The target is an HTH LytTR-type domain-containing protein from Bacteroidota.

Target sequence: MNTIQLVGHPEPVLINSIVWLEGEANYTRVHYLAGPFAIVTQPLHWFEQNIDFIRVHRSAIINPMYVQEFGQKRGRSGWIRLINGKVIPVSRTRLEQTETRLVQVNSHLQLDNNL

Starting minibinder sequence: NNNDLFKGKKIPFIWRGDLDDKGELSEEDKIDKQRFIDKVLRLVKETPPDQIKSVKMSEKYDYEDKIYDLIIEIIRN

A model of the two together, with the target as the first chain:
Amino acid sequence: MNTIQLVGHPEPVLINSIVWLEGEANYTRVHYLAGPFAIVTQPLHWFEQNIDFIRVHRSAIINPMYVQEFGQKRGRSGWIRLINGKVIPVSRTRLEQTETRLVQVNSHLQLDNNL
Amino acid sequence: NNNDLFKGKKIPFIWRGDLDDKGELSEEDKIDKQRFIDKVLRLVKETPPDQIKSVKMSEKYDYEDKIYDLIIEIIRN
């Protein structure tokens, strides 16, 4: 899907206009490529199930299209740098999933192994 | 249309460690670095080859700040 319907928006939002999503209490800040962020009542877990982005932290979901780099340190969490210069922490427990998703964006491995 | 935003995209995957006073990684860090390399390369091998343009590996030493970076750069088609 190229768009997603957000609460309080009159028109569907282009998915590729979203850089990352920030959890804040019971709300989500939607950070766009351009312009101010929007605040919506959909929680981060709703976005996890409705948009093919990567949850890297309990309070952050990122659009893999806009990742500039991924890094990690031994025994610590990692980081993602986005094209807007923002550095988002990657929780230690989410490192493996994040690495997998970033390497295998557009992977068709499930098609080859589908039984 | 900008659906090609991923075309030619390169994402460096960085393992960062601390250098000691002799400019070396600890033995524990060397083991963890190799584990990171093996994991990233395994994920690349599991990716259909038509989706990966190139994989490049490099090292960066910063003796002033005592930082070592191992960089695996994945460039997509």

All structures and binding outcomes described here are computed rather than measured.

Round 1 makes the edit I75E in the binder's third strand, where the isoleucine has no lasting contact with the target. How does the variant bind compared with its parent, the starting design?

Result: It is predicted to bind more tightly, and becomes the parent. The glutamate makes no lasting contact either, so the interface does not explain the gain.

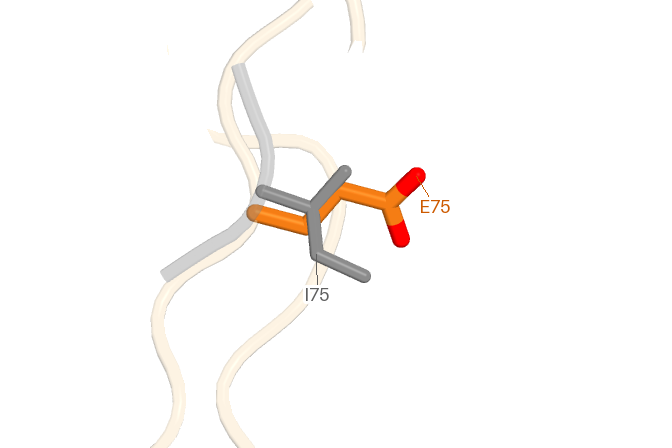
I75E, with the old side chain in gray and the new in orange; target residues, blue in close-ups, are too distant to appear here. Here and below, any dashes link polar atoms that lie close in one sampled model; some don't hold up in repeat predictions, and the text doesn't count them.

Round 2 tries D32N in the binder's second helix, where the aspartate rests against target R74. Is binding weaker or stronger?

Result: Neither, by the prediction, and the parent stays. Asparagine still rests against R74. Binder R16 and D18 also engage that arginine and binder W15 meets target Q72, while binder K39 loses its packing against target E99. The charge at position 32 seems dispensable.

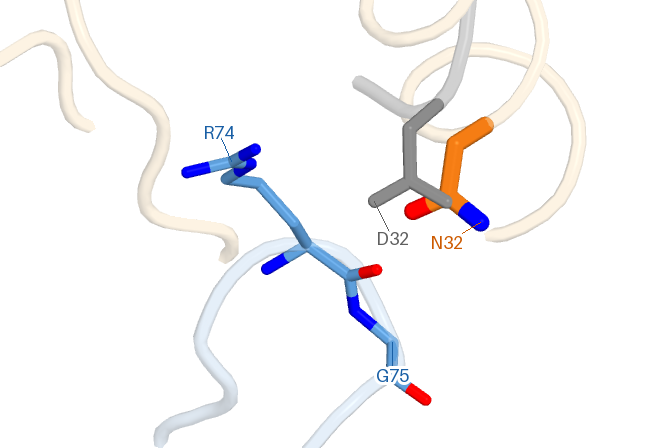
D32N beside target R74 and G75.

In round 3, I52Y replaces a binder loop residue that only grazes target V103. What's the verdict?

Result: Unfavourable, with weaker predicted binding, so the edit is dropped. The tyrosine finds no stable partner, and the binder shifts on the target. Binder I11 gains contacts, but the backbone hydrogen bond between binder L43 and target Q104 disappears. The larger ring may disturb how the binder seats itself.

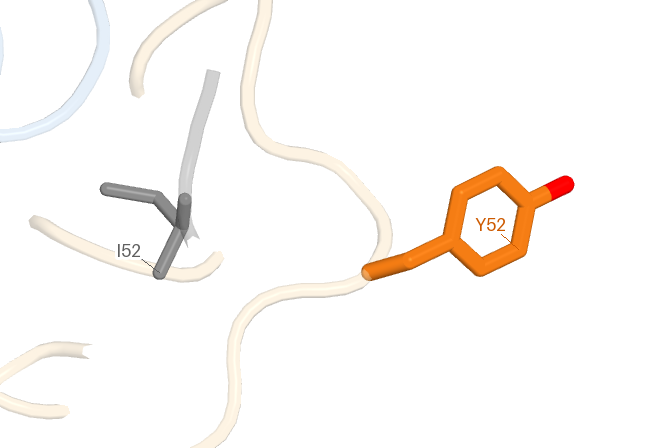
I52Y, with the old binder laid onto the new pose and no target residue near enough to draw.

Round 4 brings F13Y to the binder's first strand, where the phenylalanine nestles against target F70, L102 and V103. Would this be a stronger or a weaker candidate?

Result: Weaker, the prediction suggests, and F13 stays. Tyrosine keeps those neighbours and adds hydrogen bonds to the backbone of target L102 and V103, but binder F6 loses target V105 and binder L43 loses its bond to target Q104. Fitting a hydroxyl into this nonpolar patch probably costs more than the new bonds repay.

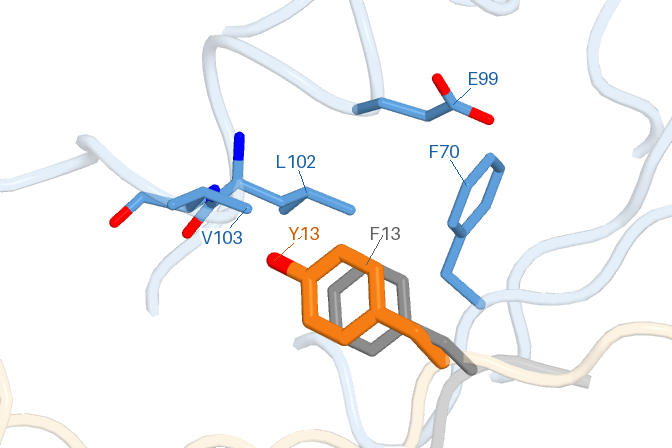
F13Y among target F70, E99, L102 and V103.

Round 5 tests I14T, also in the first strand. The isoleucine pairs its backbone with target F70 and Q72 and leans on target W79. Does the edit give better affinity than the parent has?

Result: No, far poorer predicted affinity, and it is discarded. Threonine preserves the backbone pairing and hydrogen-bonds to target E69, but loses W79. A polar bond appears to be a poor substitute for nonpolar packing on that ring.

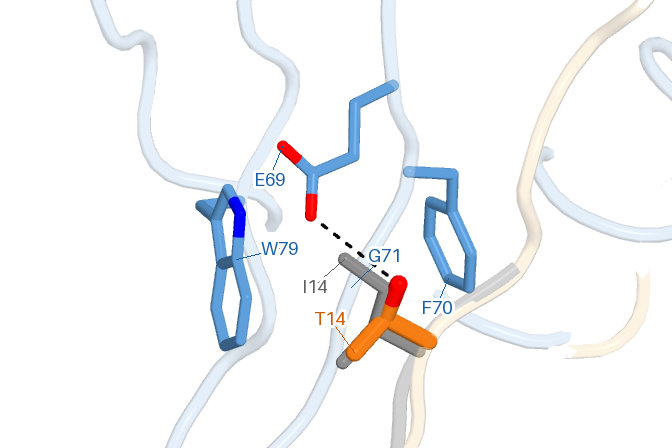
I14T with target E69, F70, G71 and W79.

Round 6 makes T47E in a binder loop, where the threonine lightly brushes target V103 and Q104. How does this variant compare with the parent?

Result: It is predicted to bind more weakly and is set aside. Glutamate presses more closely on both residues, while binder L43 loses its bond to target Q104 and binder I74 comes off target V103. The longer side chain may make its contacts at its neighbours' expense.

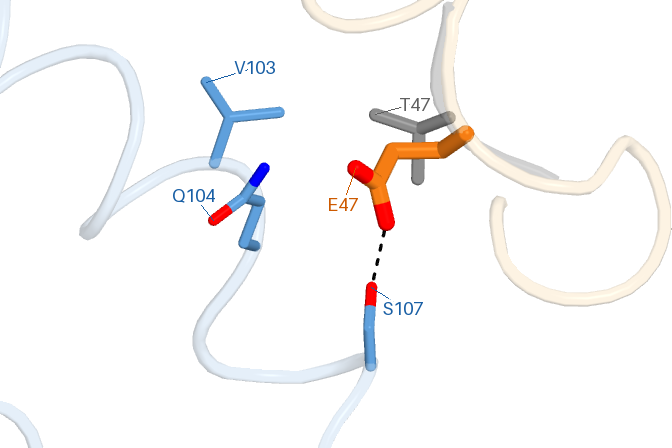
T47E near target V103, Q104 and S107.

Round 7 returns to the binder's helical aspartate that lies against target R74. Weaker or stronger with D32P?

Result: Neither; computed binding is about the same, and the parent is retained. Proline has no steady contact with the target, but binder R16 and D18 pick up R74, possibly compensating. Position 32 seems to contribute little that other residues cannot supply.

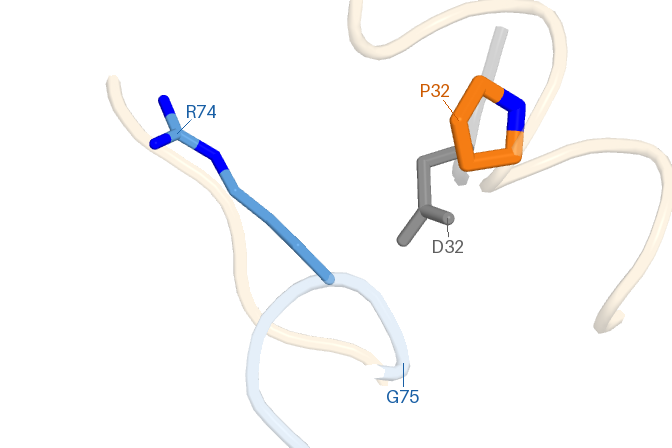
D32P beside target R74 and G75.

In round 8, T47S removes a methyl group from the binder loop residue that skims target V103 and Q104. What's the verdict on this edit?

Result: Neutral. Predicted binding is essentially unchanged, so T47 remains. Serine keeps the same light touch, which suggests that a small side chain is enough here.

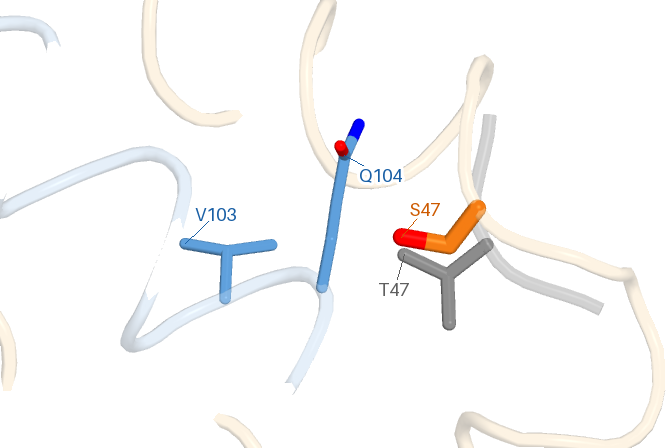
T47S next to target V103 and Q104.

Round 9 tries R16K in the binder's first strand. The arginine pairs its backbone with target Q72 and lies against target W79. Is the variant a stronger or a weaker candidate?

Result: Weaker, it seems from the prediction, and it is not kept. Lysine retains both contacts and the positive charge, leaving no obvious cause. Arginine's flat guanidinium group may lie on the tryptophan ring better than an amine can.

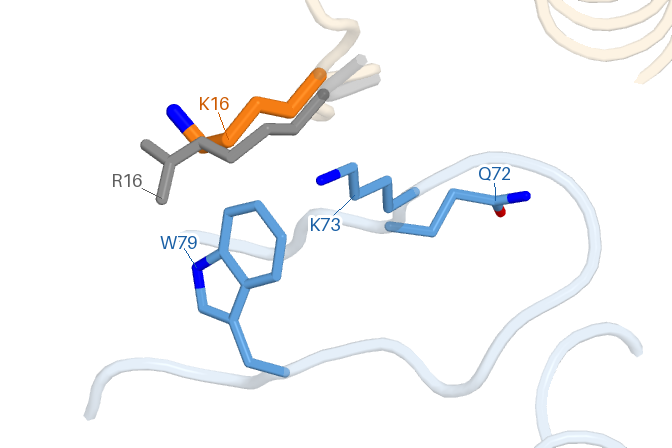
R16K with target Q72, K73 and W79.

Round 10 makes R16I, putting a branched, nonpolar side chain at the same site by target Q72 and W79. Does this give better affinity than the parent's?

Result: No, poorer modelled affinity, so the arginine stays. Isoleucine keeps both contacts, but binder I14 loses target W79 and binder L43 loses its bond to target Q104. Branching close to the backbone may interfere with how positions 14 and 16 share the ring.

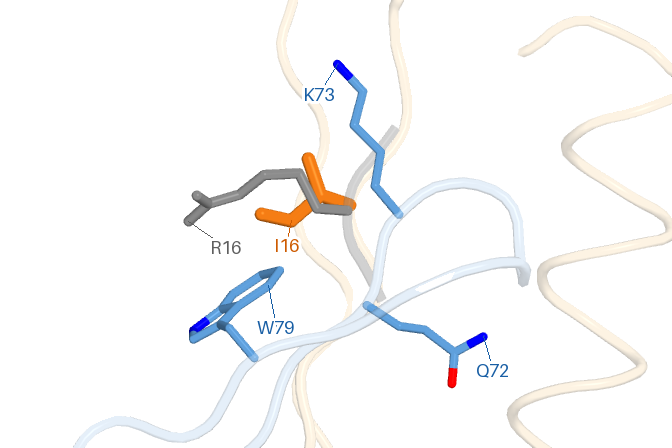
R16I with target Q72, K73 and W79.

Round 11 tests R76L in the binder's third strand. In the parent, this arginine makes only glancing contact with target L102 through V105. How does the variant bind by comparison?

Result: It is expected to bind much as the parent does, and is not carried forward. Leucine settles against target V103, but binder I74 loses that same residue. With other contacts also coming and going, the gains and losses may cancel.

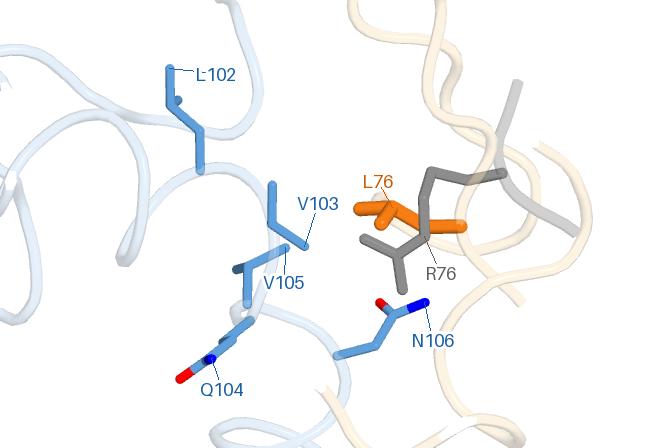
R76L alongside target L102 through N106.

In round 12, T47W places an aromatic side chain at the loop position that just reaches target V103 and Q104. Weaker or stronger?

Result: Much weaker in the prediction, and the parent stands. Tryptophan hydrogen-bonds to the backbone of target V103 and contacts V103, N106 and S107. Despite further gains elsewhere, binder K9 and L43 lose their bonds to target M65 and Q104, and binder I74 loses target V103. Together with glutamate and serine, this suggests that bulk at position 47 displaces better contacts.

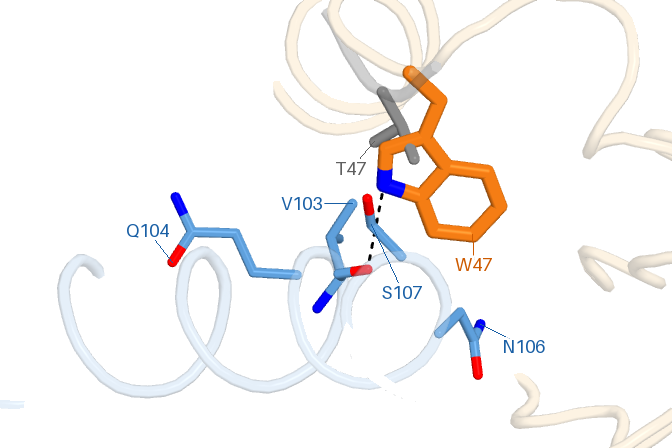
T47W among target V103, Q104, N106 and S107.

Round 13 applies R76Y to the third-strand arginine that sits loosely by target L102 through V105. Would this make a stronger or a weaker candidate?

Result: Stronger, by the prediction, so R76Y joins I75E in the parent. Tyrosine lies against target V103 and V105 and hydrogen-bonds to the backbone of L102 and V103, while binder Q51 gains contact with target N106. Combining nonpolar packing with hydrogen bonding probably gives it the advantage that leucine lacks.

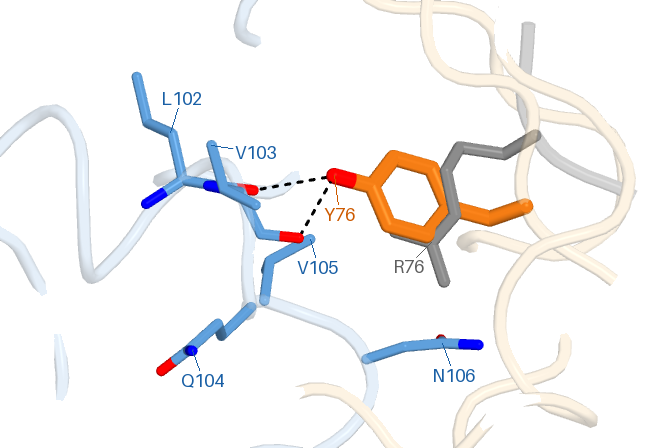
R76Y alongside target L102 through N106.

Round 14 makes Q51Y in a binder loop. The glutamine touches target N106 and S107 and hydrogen-bonds to the latter's backbone. Is affinity better than the new parent's?

Result: No, predicted affinity is about equal, and Q51 stays. Tyrosine contacts target N106, S107 and Q110, with hydrogen bonds to N106 and Q110 replacing the one to S107. It appears to exchange one set of polar contacts for another of similar worth.

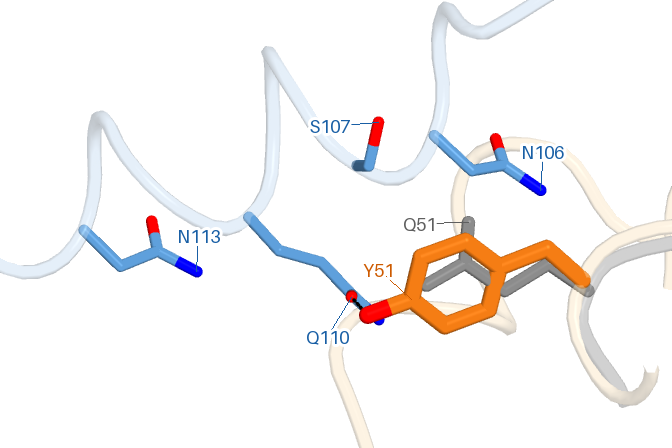
Q51Y near target N106, S107, Q110 and N113.

Round 15 tries I14H, at the strand position that pairs with target F70 and Q72 and rests on W79. How does it bind relative to the parent?

Result: It is predicted to bind far more weakly and is rejected. Histidine keeps the pairing and touches target E69 and W79, so merely reaching the tryptophan is not enough. As with threonine, the likely trouble is a polar side chain where an aliphatic one fits.

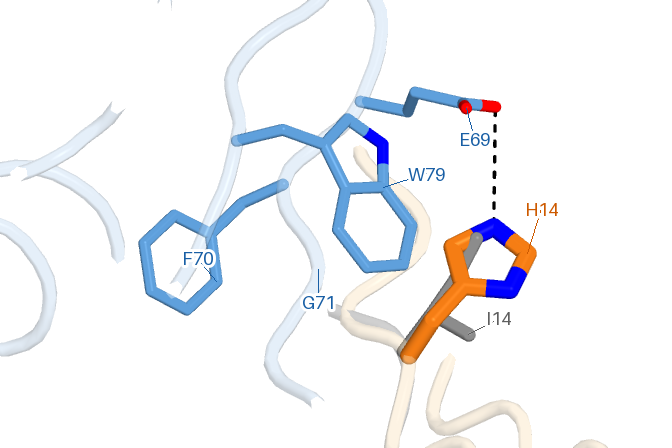
I14H with target E69, F70, G71 and W79.

In round 16, R16W replaces the binder arginine that pairs with target Q72 and lies on W79. Is the binder weaker or stronger?

Result: Much weaker, as computed, and the parent is unchanged. Tryptophan holds both contacts and adds target K73, so the contacts alone do not account for the drop. With lysine and isoleucine also falling short, the site seems to suit arginine's particular mix of reach, charge and flat tip.

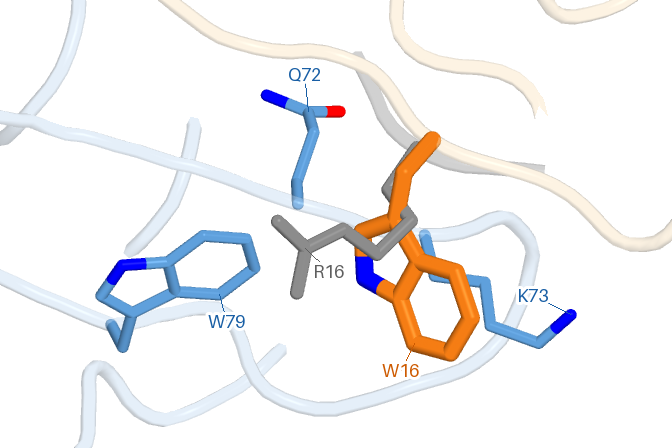
R16W with target Q72, K73 and W79.

Round 17 tests K39R in the binder's second helix, where the lysine lies against target E99 and forms a salt bridge with it. What's the verdict?

Result: Favourable: predicted binding improves, and K39R enters the parent. Arginine keeps both interactions and adds a hydrogen bond to target Q72, while binder V40 now meets target E99. The broader guanidinium group probably helps by engaging two partners at once.

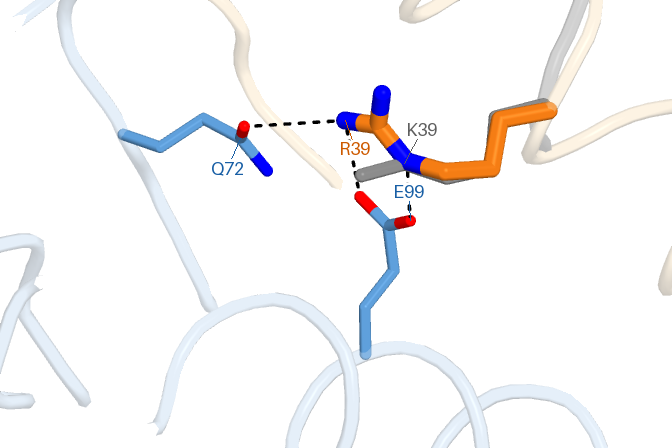
K39R with target Q72 and E99.

Round 18 makes N3L in the binder's first helix, where the asparagine has no persistent contact with the target. Would the candidate be stronger or weaker?

Result: Neither; it seems equivalent in the prediction, and N3 is retained. Leucine only grazes target N113, probably too lightly to matter.

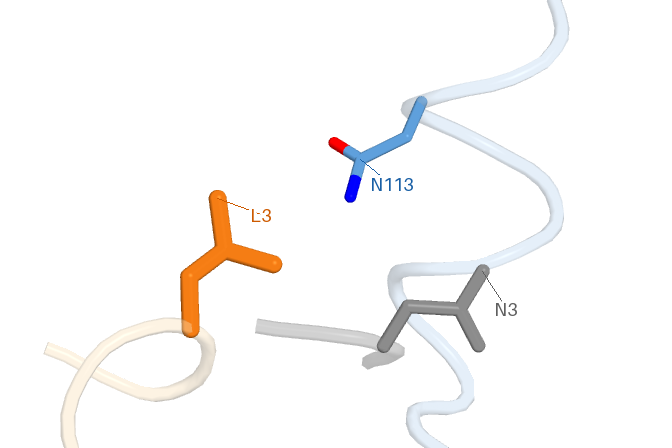
N3L near target N113, with the old binder laid onto the new pose.

Round 19 tries D29W in the binder's second helix, where the aspartate forms a salt bridge with target R74. Does it improve on the parent's affinity?

Result: No, predicted affinity is poorer, and the edit is dropped. Tryptophan lies against R74, but the salt bridge is gone and binder E28 no longer packs there. New contacts from binder L5 and R16 apparently cannot make up for those losses.

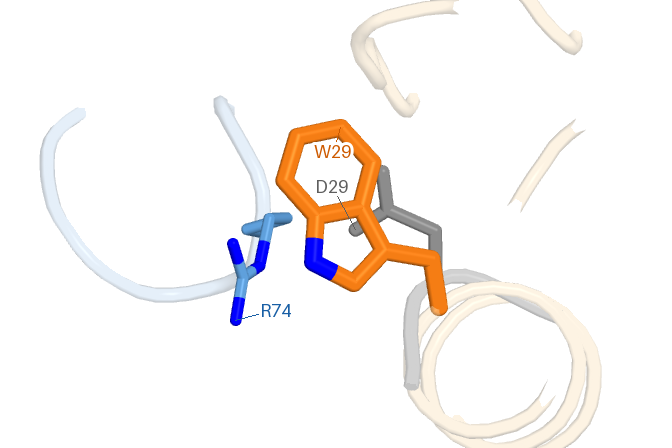
D29W beside target R74.

The best design overall carries K39R, I75E and R76Y. It is predicted to bind far better than the starting design, and its interface is modelled with confidence.

Final sequence: NNNDLFKGKKIPFIWRGDLDDKGELSEEDKIDKQRFIDRVLRLVKETPPDQIKSVKMSEKYDYEDKIYDLIIEIEYN

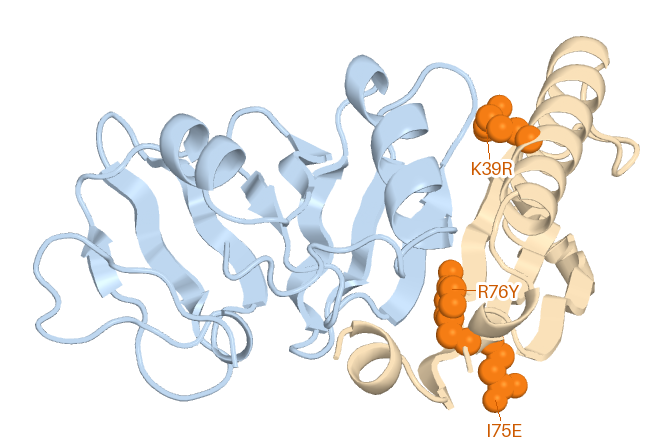
The final complex, with the target in pale blue, the binder in pale orange and the side chains changed by K39R, I75E and R76Y as orange spheres.

For this target, the predictions favour a binder strand whose backbone pairs with target F70 and Q72 through positions 12, 14 and 16. Along it, they prefer phenylalanine at 13 for the target's F70, L102 and V103 patch, and isoleucine at 14 with arginine at 16 against target W79. In the second helix, they favour aspartate at 29 for target R74 and arginine at 39 to link target Q72 and E99. Tyrosine at 76 suits both the valines and the available backbone of target L102 through V105. Glutamate is preferred to isoleucine at 75 for no visible reason, while binder positions 3, 32 and 51 tolerate the edits tried.

The predictions argue against adding polarity at binder positions 13 and 14, replacing R16, trading the D29 salt bridge for a ring, or adding bulk at 47 and 52. Extra contacts are no guarantee of better predicted binding, especially when they loosen the hold of binder L43 and I74 on target Q104 and V103.